Recognition of a Plasmid Stabilization Protein by an Antibody Fv

The target is a plasmid stabilization system protein from bacteria of the candidate phyla. Its site is a largely helical surface of mixed hydrophobic and charged side chains, adjoined by strands.

Target sequence: MELRFRESAVVDVRTFVTSYIEGFFELYSDTGIWSEDAILQNVFSNGEKLFRDLYDAIEMQLSGSRVLGRKKLDRGWYECRFRSGTRLIIVYYSEDKKARIRWIESMHIERKPIIF

The binder is an antibody Fv made of heavy-chain (HC) and light-chain (LC) variable domains.

Starting design: VH: QVQLVQSGAEVKKPGASVKVSCKASGYTFTDHYIHWVRQAPGQGLEWMGTIDPESGDTNYAQKFQGRVSMTRDTSTSTVYMELSSLRYEDTAVYYCARPNFDESSGKIEGFGFSLAYWGQGTLVTVSS VL: QSVLTQPASVSGSPGQSITISCTGTSSRKILILFVSWYQQHPGKAPKLMIYENSKRPSGVSSRFSGSKSGNTASLTISGLQAEDEADYYCFSALTRNLLVFGGGTKLTVL

Predicted complex (target, then binder):
Amino acid sequence: MELRFRESAVVDVRTFVTSYIEGFFELYSDTGIWSEDAILQNVFSNGEKLFRDLYDAIEMQLSGSRVLGRKKLDRGWYECRFRSGTRLIIVYYSEDKKARIRWIESMHIERKPIIF
Amino acid sequence: QVQLVQSGAEVKKPGASVKVSCKASGYTFTDHYIHWVRQAPGQGLEWMGTIDPESGDTNYAQKFQGRVSMTRDTSTSTVYMELSSLRYEDTAVYYCARPNFDESSGKIEGFGFSLAYWGQGTLVTVSS
Amino acid sequence: QSVLTQPASVSGSPGQSITISCTGTSSRKILILFVSWYQQHPGKAPKLMIYENSKRPSGVSSRFSGSKSGNTASLTISGLQAEDEADYYCFSALTRNLLVFGGGTKLTVL
């Protein structure tokens, strides 16, 4: 099966990552310890890595011929729950069996609390 | 092959509404968001909002919240942008636009805001 | 005024390189992770030149390149030509409801 992302799923990932980098920028800025330049380099590097890691984790989990542990939902959708590191990811997908495409429709990505 | 064809120019009075159409062809209409962008004479580009043609869900720029309504008709592969309570400063060219898509990876290129395909623009003039 | 800051104008001579910047406002939490760039000739719709900070769409000249360092994205045009004279806009998504163009930069080829 070919894996494809609906635009809604891409927006879900983008929204999560931009919120993530904003949260860390605020945290680092509130310390008063780091220069703005050092903060920016760190949060953007981590944001780009997080974005790549999320896509890679989803592709690893859902690109096979079968998705282990999937739960069938109403209206022909499926739910797949897994962890990437310690972060829970819930992916909602559909399958177009005629085209042999698995469509990633939306997702929820666990927002980890910032602990001091 | 992807085409976005917009309705023609309109002249409106202050306080009226305008509804601009954008007919999509050359791709599966419900697969991609449509963005609306406007440009007042001599000014820069201004993002107005998006519509998901599959669900009808919308996201509007705060500036237009309460005055803009974006809808679609999947049977004609057409999206609509309606702007109400028109003011002189709403005089602009209004564009619809669609993001890239990377067929080889199955991902939306540019993360949903890499606007590769544009309509020809619709001039809306607000005058008394 | 846009929260993405571009110079109002830049100029260069044929054959030279020029760079147009696009900077988010860190103090207002305007952080640009990914940027796209658009070229617009008078009376025409914008044309996508760069996406994901540095990628070129098919059919865009390799004279156009993009980069990003910190909260500043850059569009560089090498081997400047008369037809490069246009307005240039950066664009980024900040939240689901806040996608923003920069204020635009007029490029003049002298």

The structures and the effects on binding are computational predictions and have not been measured by experiment. Numbering runs sequentially along each chain, and residues without an HC or LC label belong to the target. Each variant is built on and compared with the working design, the best one so far.

1. The first variant combines HC Y33H, HC F111Y and LC L31Y. Originally, HC Y33 and HC F111 rest on E7 and F51 and form backbone hydrogen bonds with E7 and R14, respectively, while LC L31 sits among I21, E22, F25 and F44. The combination is strongly disfavored by the calculation. No reliable pose emerges, and no single swap can be blamed.

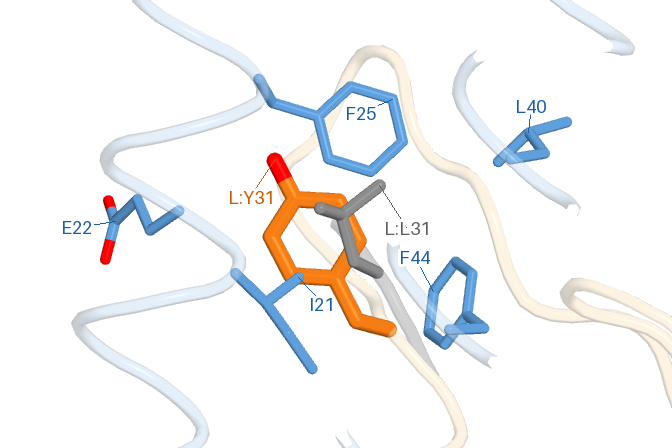
LC L31Y near I21, E22, F25 and F44, with the old side chain gray, the new one orange and target residues blue. Dashes in these pictures mark polar contacts in a single prediction; the discussion ignores those that don't recur across predictions.

2. HC S104R replaces a CDR-H3 serine that has no lasting contact with the target. The swap is predicted to stabilize the complex and enters the working design. The arginine also lacks a steady partner, so direct contacts do not explain the gain.

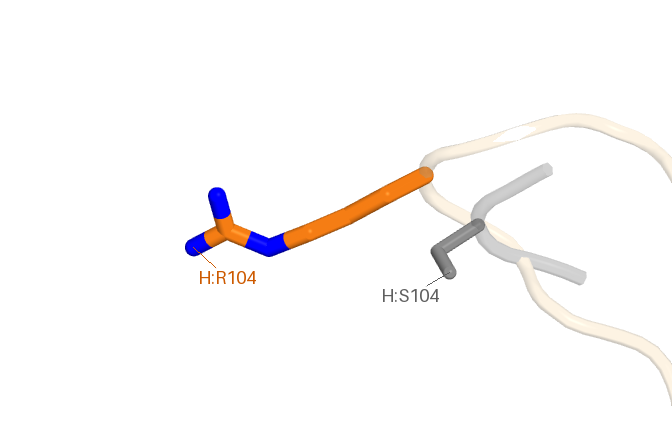
HC S104R, with no target residue close enough to be drawn.

3. In CDR-L3, LC R96K alters an arginine that lies against V11 and forms a salt bridge with D12. Predicted stability is essentially unchanged, and arginine stays. Lysine loses the bridge and only grazes V11 and T15, suggesting that this ion pair contributes little overall.

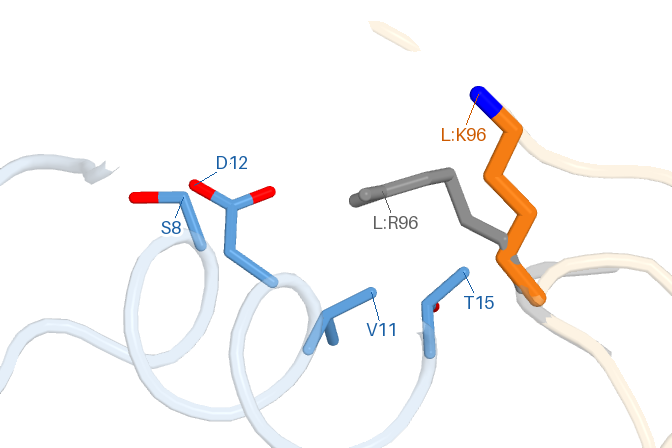
LC R96K beside V11, D12 and T15.

4. HC G112A adds a methyl group to a CDR-H3 glycine with no steady target contact. It is predicted to destabilize the complex greatly. The alanine merely brushes V10, which hardly accounts for the loss; the loop may need glycine's small size or backbone freedom.

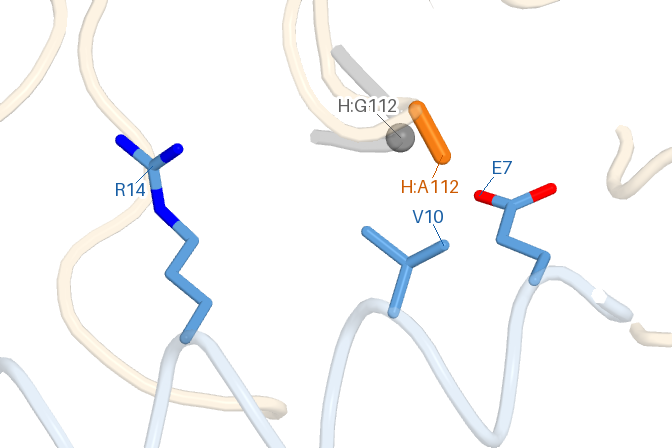
HC G112A near E7, V10 and R14.

5. HC G110R replaces another CDR-H3 glycine that lacks a regular partner. The calculation favors this swap, and it is carried forward. Arginine lies across F51 and Y55, with a backbone hydrogen bond to Y55 and a salt bridge to E59, while LC L33 gains contact with F44. A long aliphatic stem with a cationic tip probably suits this aromatic patch bordered by acid.

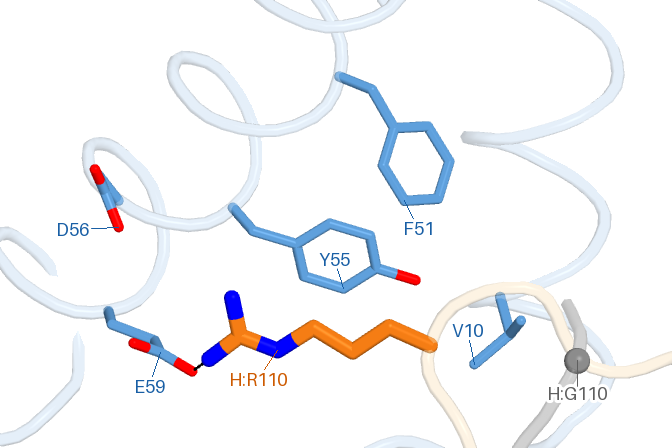
HC G110R near F51, Y55 and E59, with the old binder laid onto the new pose.

6. HC R110T is combined with LC S26I and LC L31I in CDR-L1. The arginine engages F51, Y55 and E59, the serine touches F25 and hydrogen-bonds to E36, and the leucine meets I21, E22, F25 and F44. Together the swaps are predicted to destabilize the complex severely. Threonine holds no steady contact, LC I26 trades the E36 bond for packing with L40, and LC I31 exchanges F25 for T18. The lost interactions plausibly outweigh the gains, including a salt bridge from LC K29 to E22, but individual effects cannot be separated.

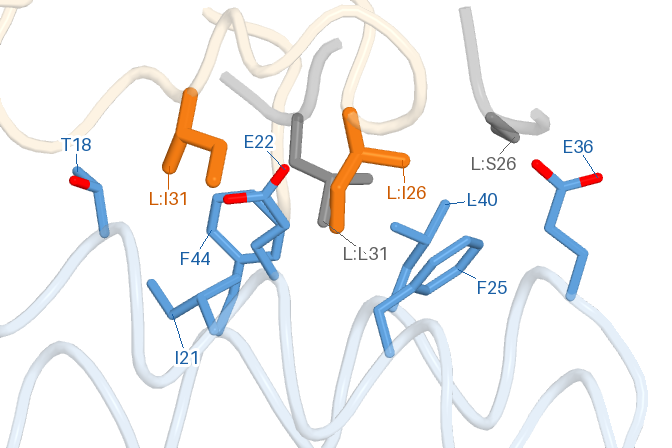
LC L31I and LC S26I among T18, I21, F25, E36, L40 and F44.

7. This variant carries HC Y33M, LC L33Y and LC N53R. HC Y33 contacts E7, LC L33 contacts F44, and LC N53 in CDR-L2 has no steady partner. The calculation strongly disfavors the set. Methionine and tyrosine preserve the local contacts and the new arginine finds none, but the pose shifts. HC F101 reaches R6 and V10, while HC R110 loses Y55 and E59, a possible source of the penalty.

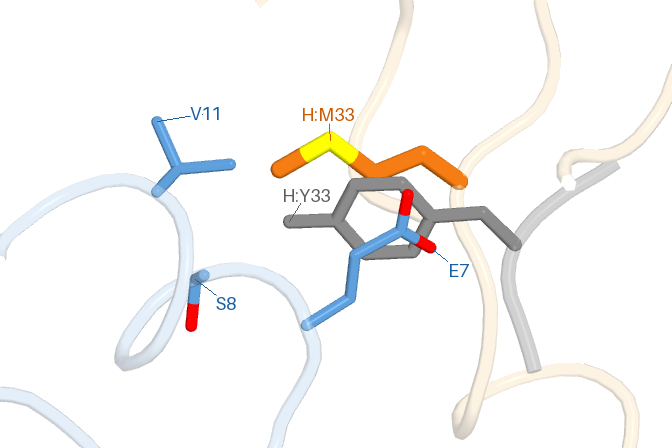
HC Y33M beside E7, S8 and V11.

8. HC Y33R, HC K107N and HC R110M come together. They replace the tyrosine on E7, a CDR-H3 lysine that no longer holds its initial bridge to E59, and the arginine spanning F51, Y55 and E59. A large destabilization is predicted. Without a dependable pose the cause is uncertain, although methionine cannot supply the charge that paired with E59.

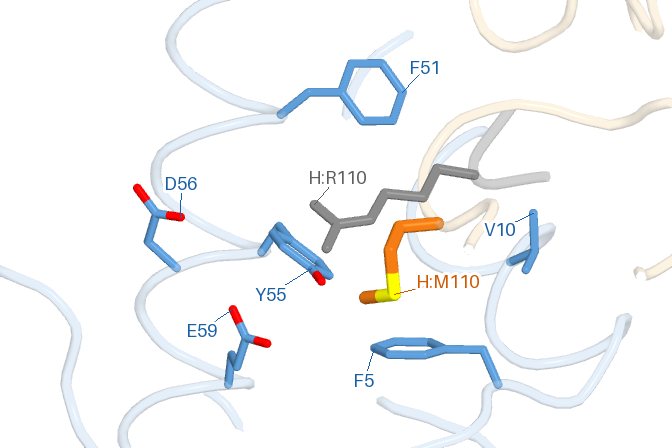
HC R110M near F51, Y55, D56 and E59.

9. HC E103S shortens a CDR-H3 glutamate that initially paired with R4 but has no steady contact in the working design. The calculation is indifferent, and the swap is not adopted. Serine fits against R4 and W103, hydrogen-bonds to R4 and pairs backbone to backbone with F5. Nearby, HC F101 meets V10 and HC S105 bonds to E59. The cost of desolvating polar groups may offset these additions.

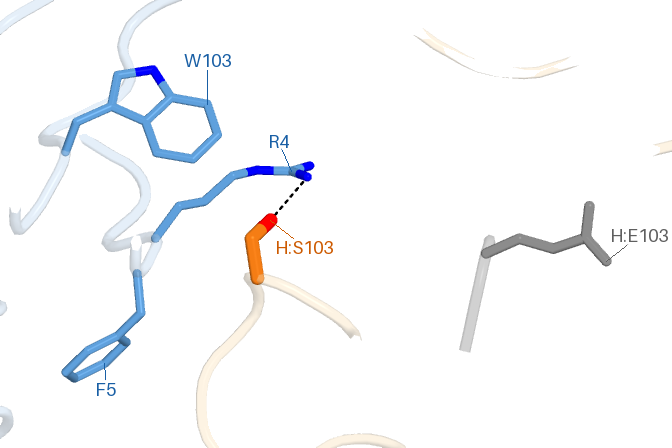
HC E103S near R4, F5 and W103, with the old binder laid onto the new pose.

10. In CDR-H1, HC D31L removes an aspartate that forms a salt bridge with R6. The calculation neither favors nor disfavors the variant, so aspartate remains. Leucine leans on W103, and HC F101 and HC E103 gain packing, which may compensate for the ion pair.

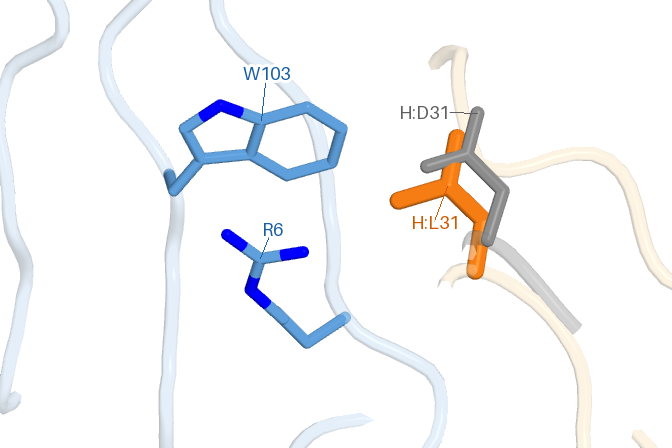
HC D31L with R6 and W103.

11. HC Y33F takes the hydroxyl from the CDR-H1 tyrosine resting on E7. Computed stability stays about level, and tyrosine is retained. Phenylalanine keeps the packing and backbone hydrogen bond with E7 and also touches S8, so the hydroxyl appears dispensable.

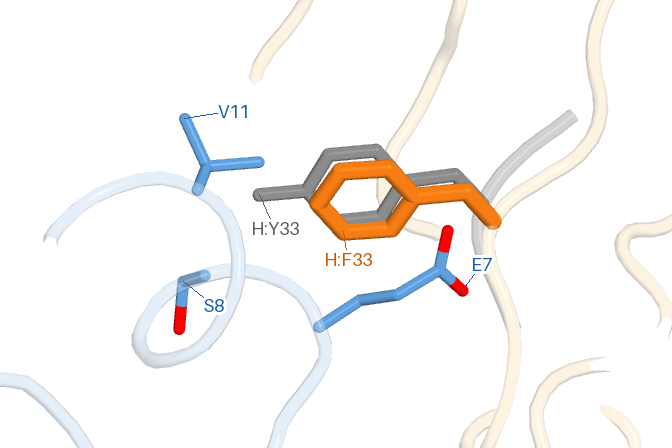
HC Y33F beside E7, S8 and V11.

12. HC R110I puts a branched hydrocarbon in place of the arginine on F51, Y55 and E59. This swap is disfavored by the calculation. Isoleucine retains only the packing with Y55, suggesting that hydrophobicity cannot replace arginine's reach and charge.

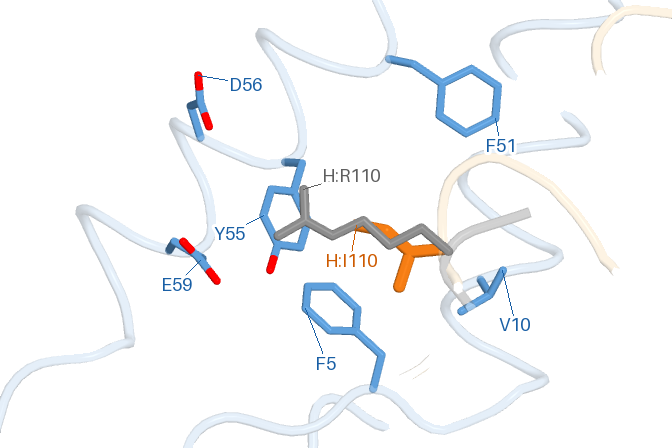
HC R110I near F51, Y55 and E59.

13. LC L31W enlarges the leucine lodged among I21, E22, F25 and F44. It is predicted to destabilize the complex. Tryptophan keeps all of these partners except E22, and LC A93 loses R14. New salt bridges, from HC R110 to D56 and from LC K29 to E22, do not make up the difference, perhaps because the rigid indole fits less comfortably than leucine.

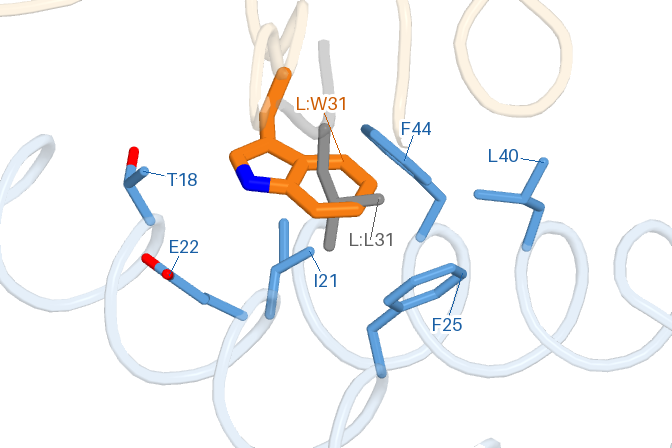
LC L31W among I21, E22, F25 and F44.

14. HC G112R introduces a long, charged side chain at a glycine that now just grazes R14. The calculation disfavors it heavily and yields no trustworthy pose. Taken with the alanine result, this suggests that the position has little tolerance for a side chain.

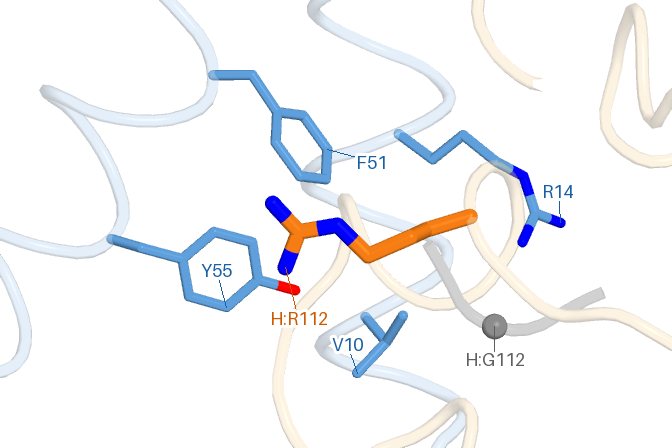
HC G112R near V10, R14, F51 and Y55, with the variant laid onto the earlier design's pose.

15. HC E54Y, HC E103S and LC L33F are combined. Beforehand, HC E54 in CDR-H2 only skims R6, HC E103 has no steady partner, and LC L33 touches F44. The variant is predicted to stabilize the complex and becomes the working design. Tyrosine packs against R6 and hydrogen-bonds to it, while HC D31 loses its bridge there. Serine again meets R4, F5 and W103, and phenylalanine spreads over V17, T18, I21, F44, G47 and E48. Because the serine swap alone is neutral, the aromatic swaps probably contribute, separately or in concert with it, but neither is tested alone.

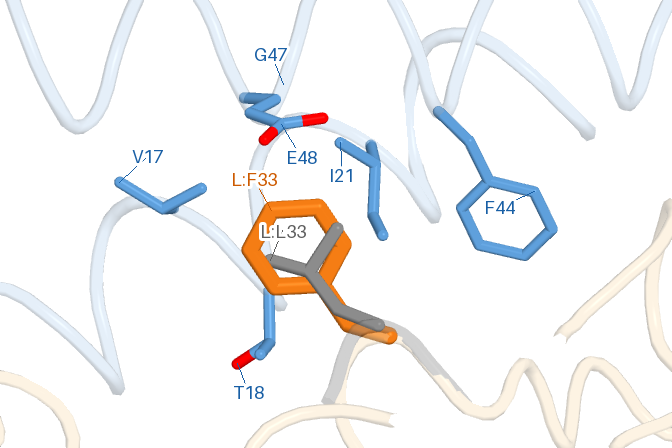
LC L33F among V17, T18, I21, F44, G47 and E48.

Variant 15 is the best design overall and is strongly favored by the calculation over the start. It carries HC E54Y, HC E103S, HC S104R, HC G110R and LC L33F.

Final design: VH: QVQLVQSGAEVKKPGASVKVSCKASGYTFTDHYIHWVRQAPGQGLEWMGTIDPYSGDTNYAQKFQGRVSMTRDTSTSTVYMELSSLRYEDTAVYYCARPNFDSRSGKIERFGFSLAYWGQGTLVTVSS VL: QSVLTQPASVSGSPGQSITISCTGTSSRKILIFFVSWYQQHPGKAPKLMIYENSKRPSGVSSRFSGSKSGNTASLTISGLQAEDEADYYCFSALTRNLLVFGGGTKLTVL

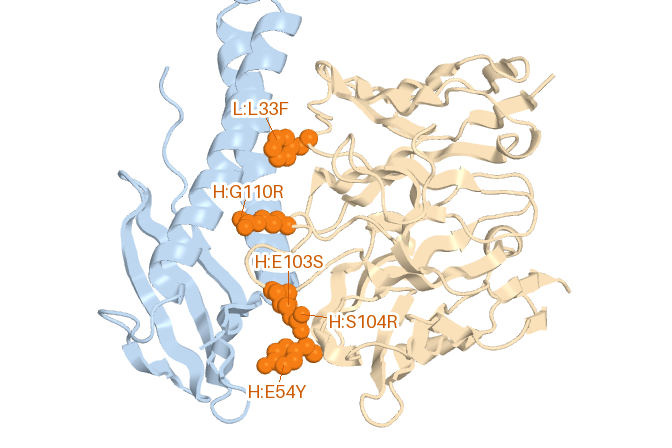
The final complex, with the target pale blue, the binder pale orange and side chains that differ from the start as orange spheres.

The predictions favor a binder that covers the target's hydrophobic helical patches and meets the charges at their edges. In CDR-H3, this means arginine at HC 110 to span F51, Y55 and E59, and glycine at HC 112, between phenylalanines that contact F51 and R14. Arginine at HC 104 is also favored, for unclear reasons. In CDR-L1, leucine at LC 31 suits the surface around I21, F25 and F44.

Phenylalanine at LC 33, tyrosine at HC 54 against R6, and serine at HC 103 along the strand are favored as a group. HC 33 accepts either tyrosine or phenylalanine against E7, and the salt bridges to R6 and D12 appear replaceable. The predictions argue against adding a side chain at HC 112, trading the arginine at HC 110 for a shorter neutral residue, or enlarging LC 31 to tryptophan.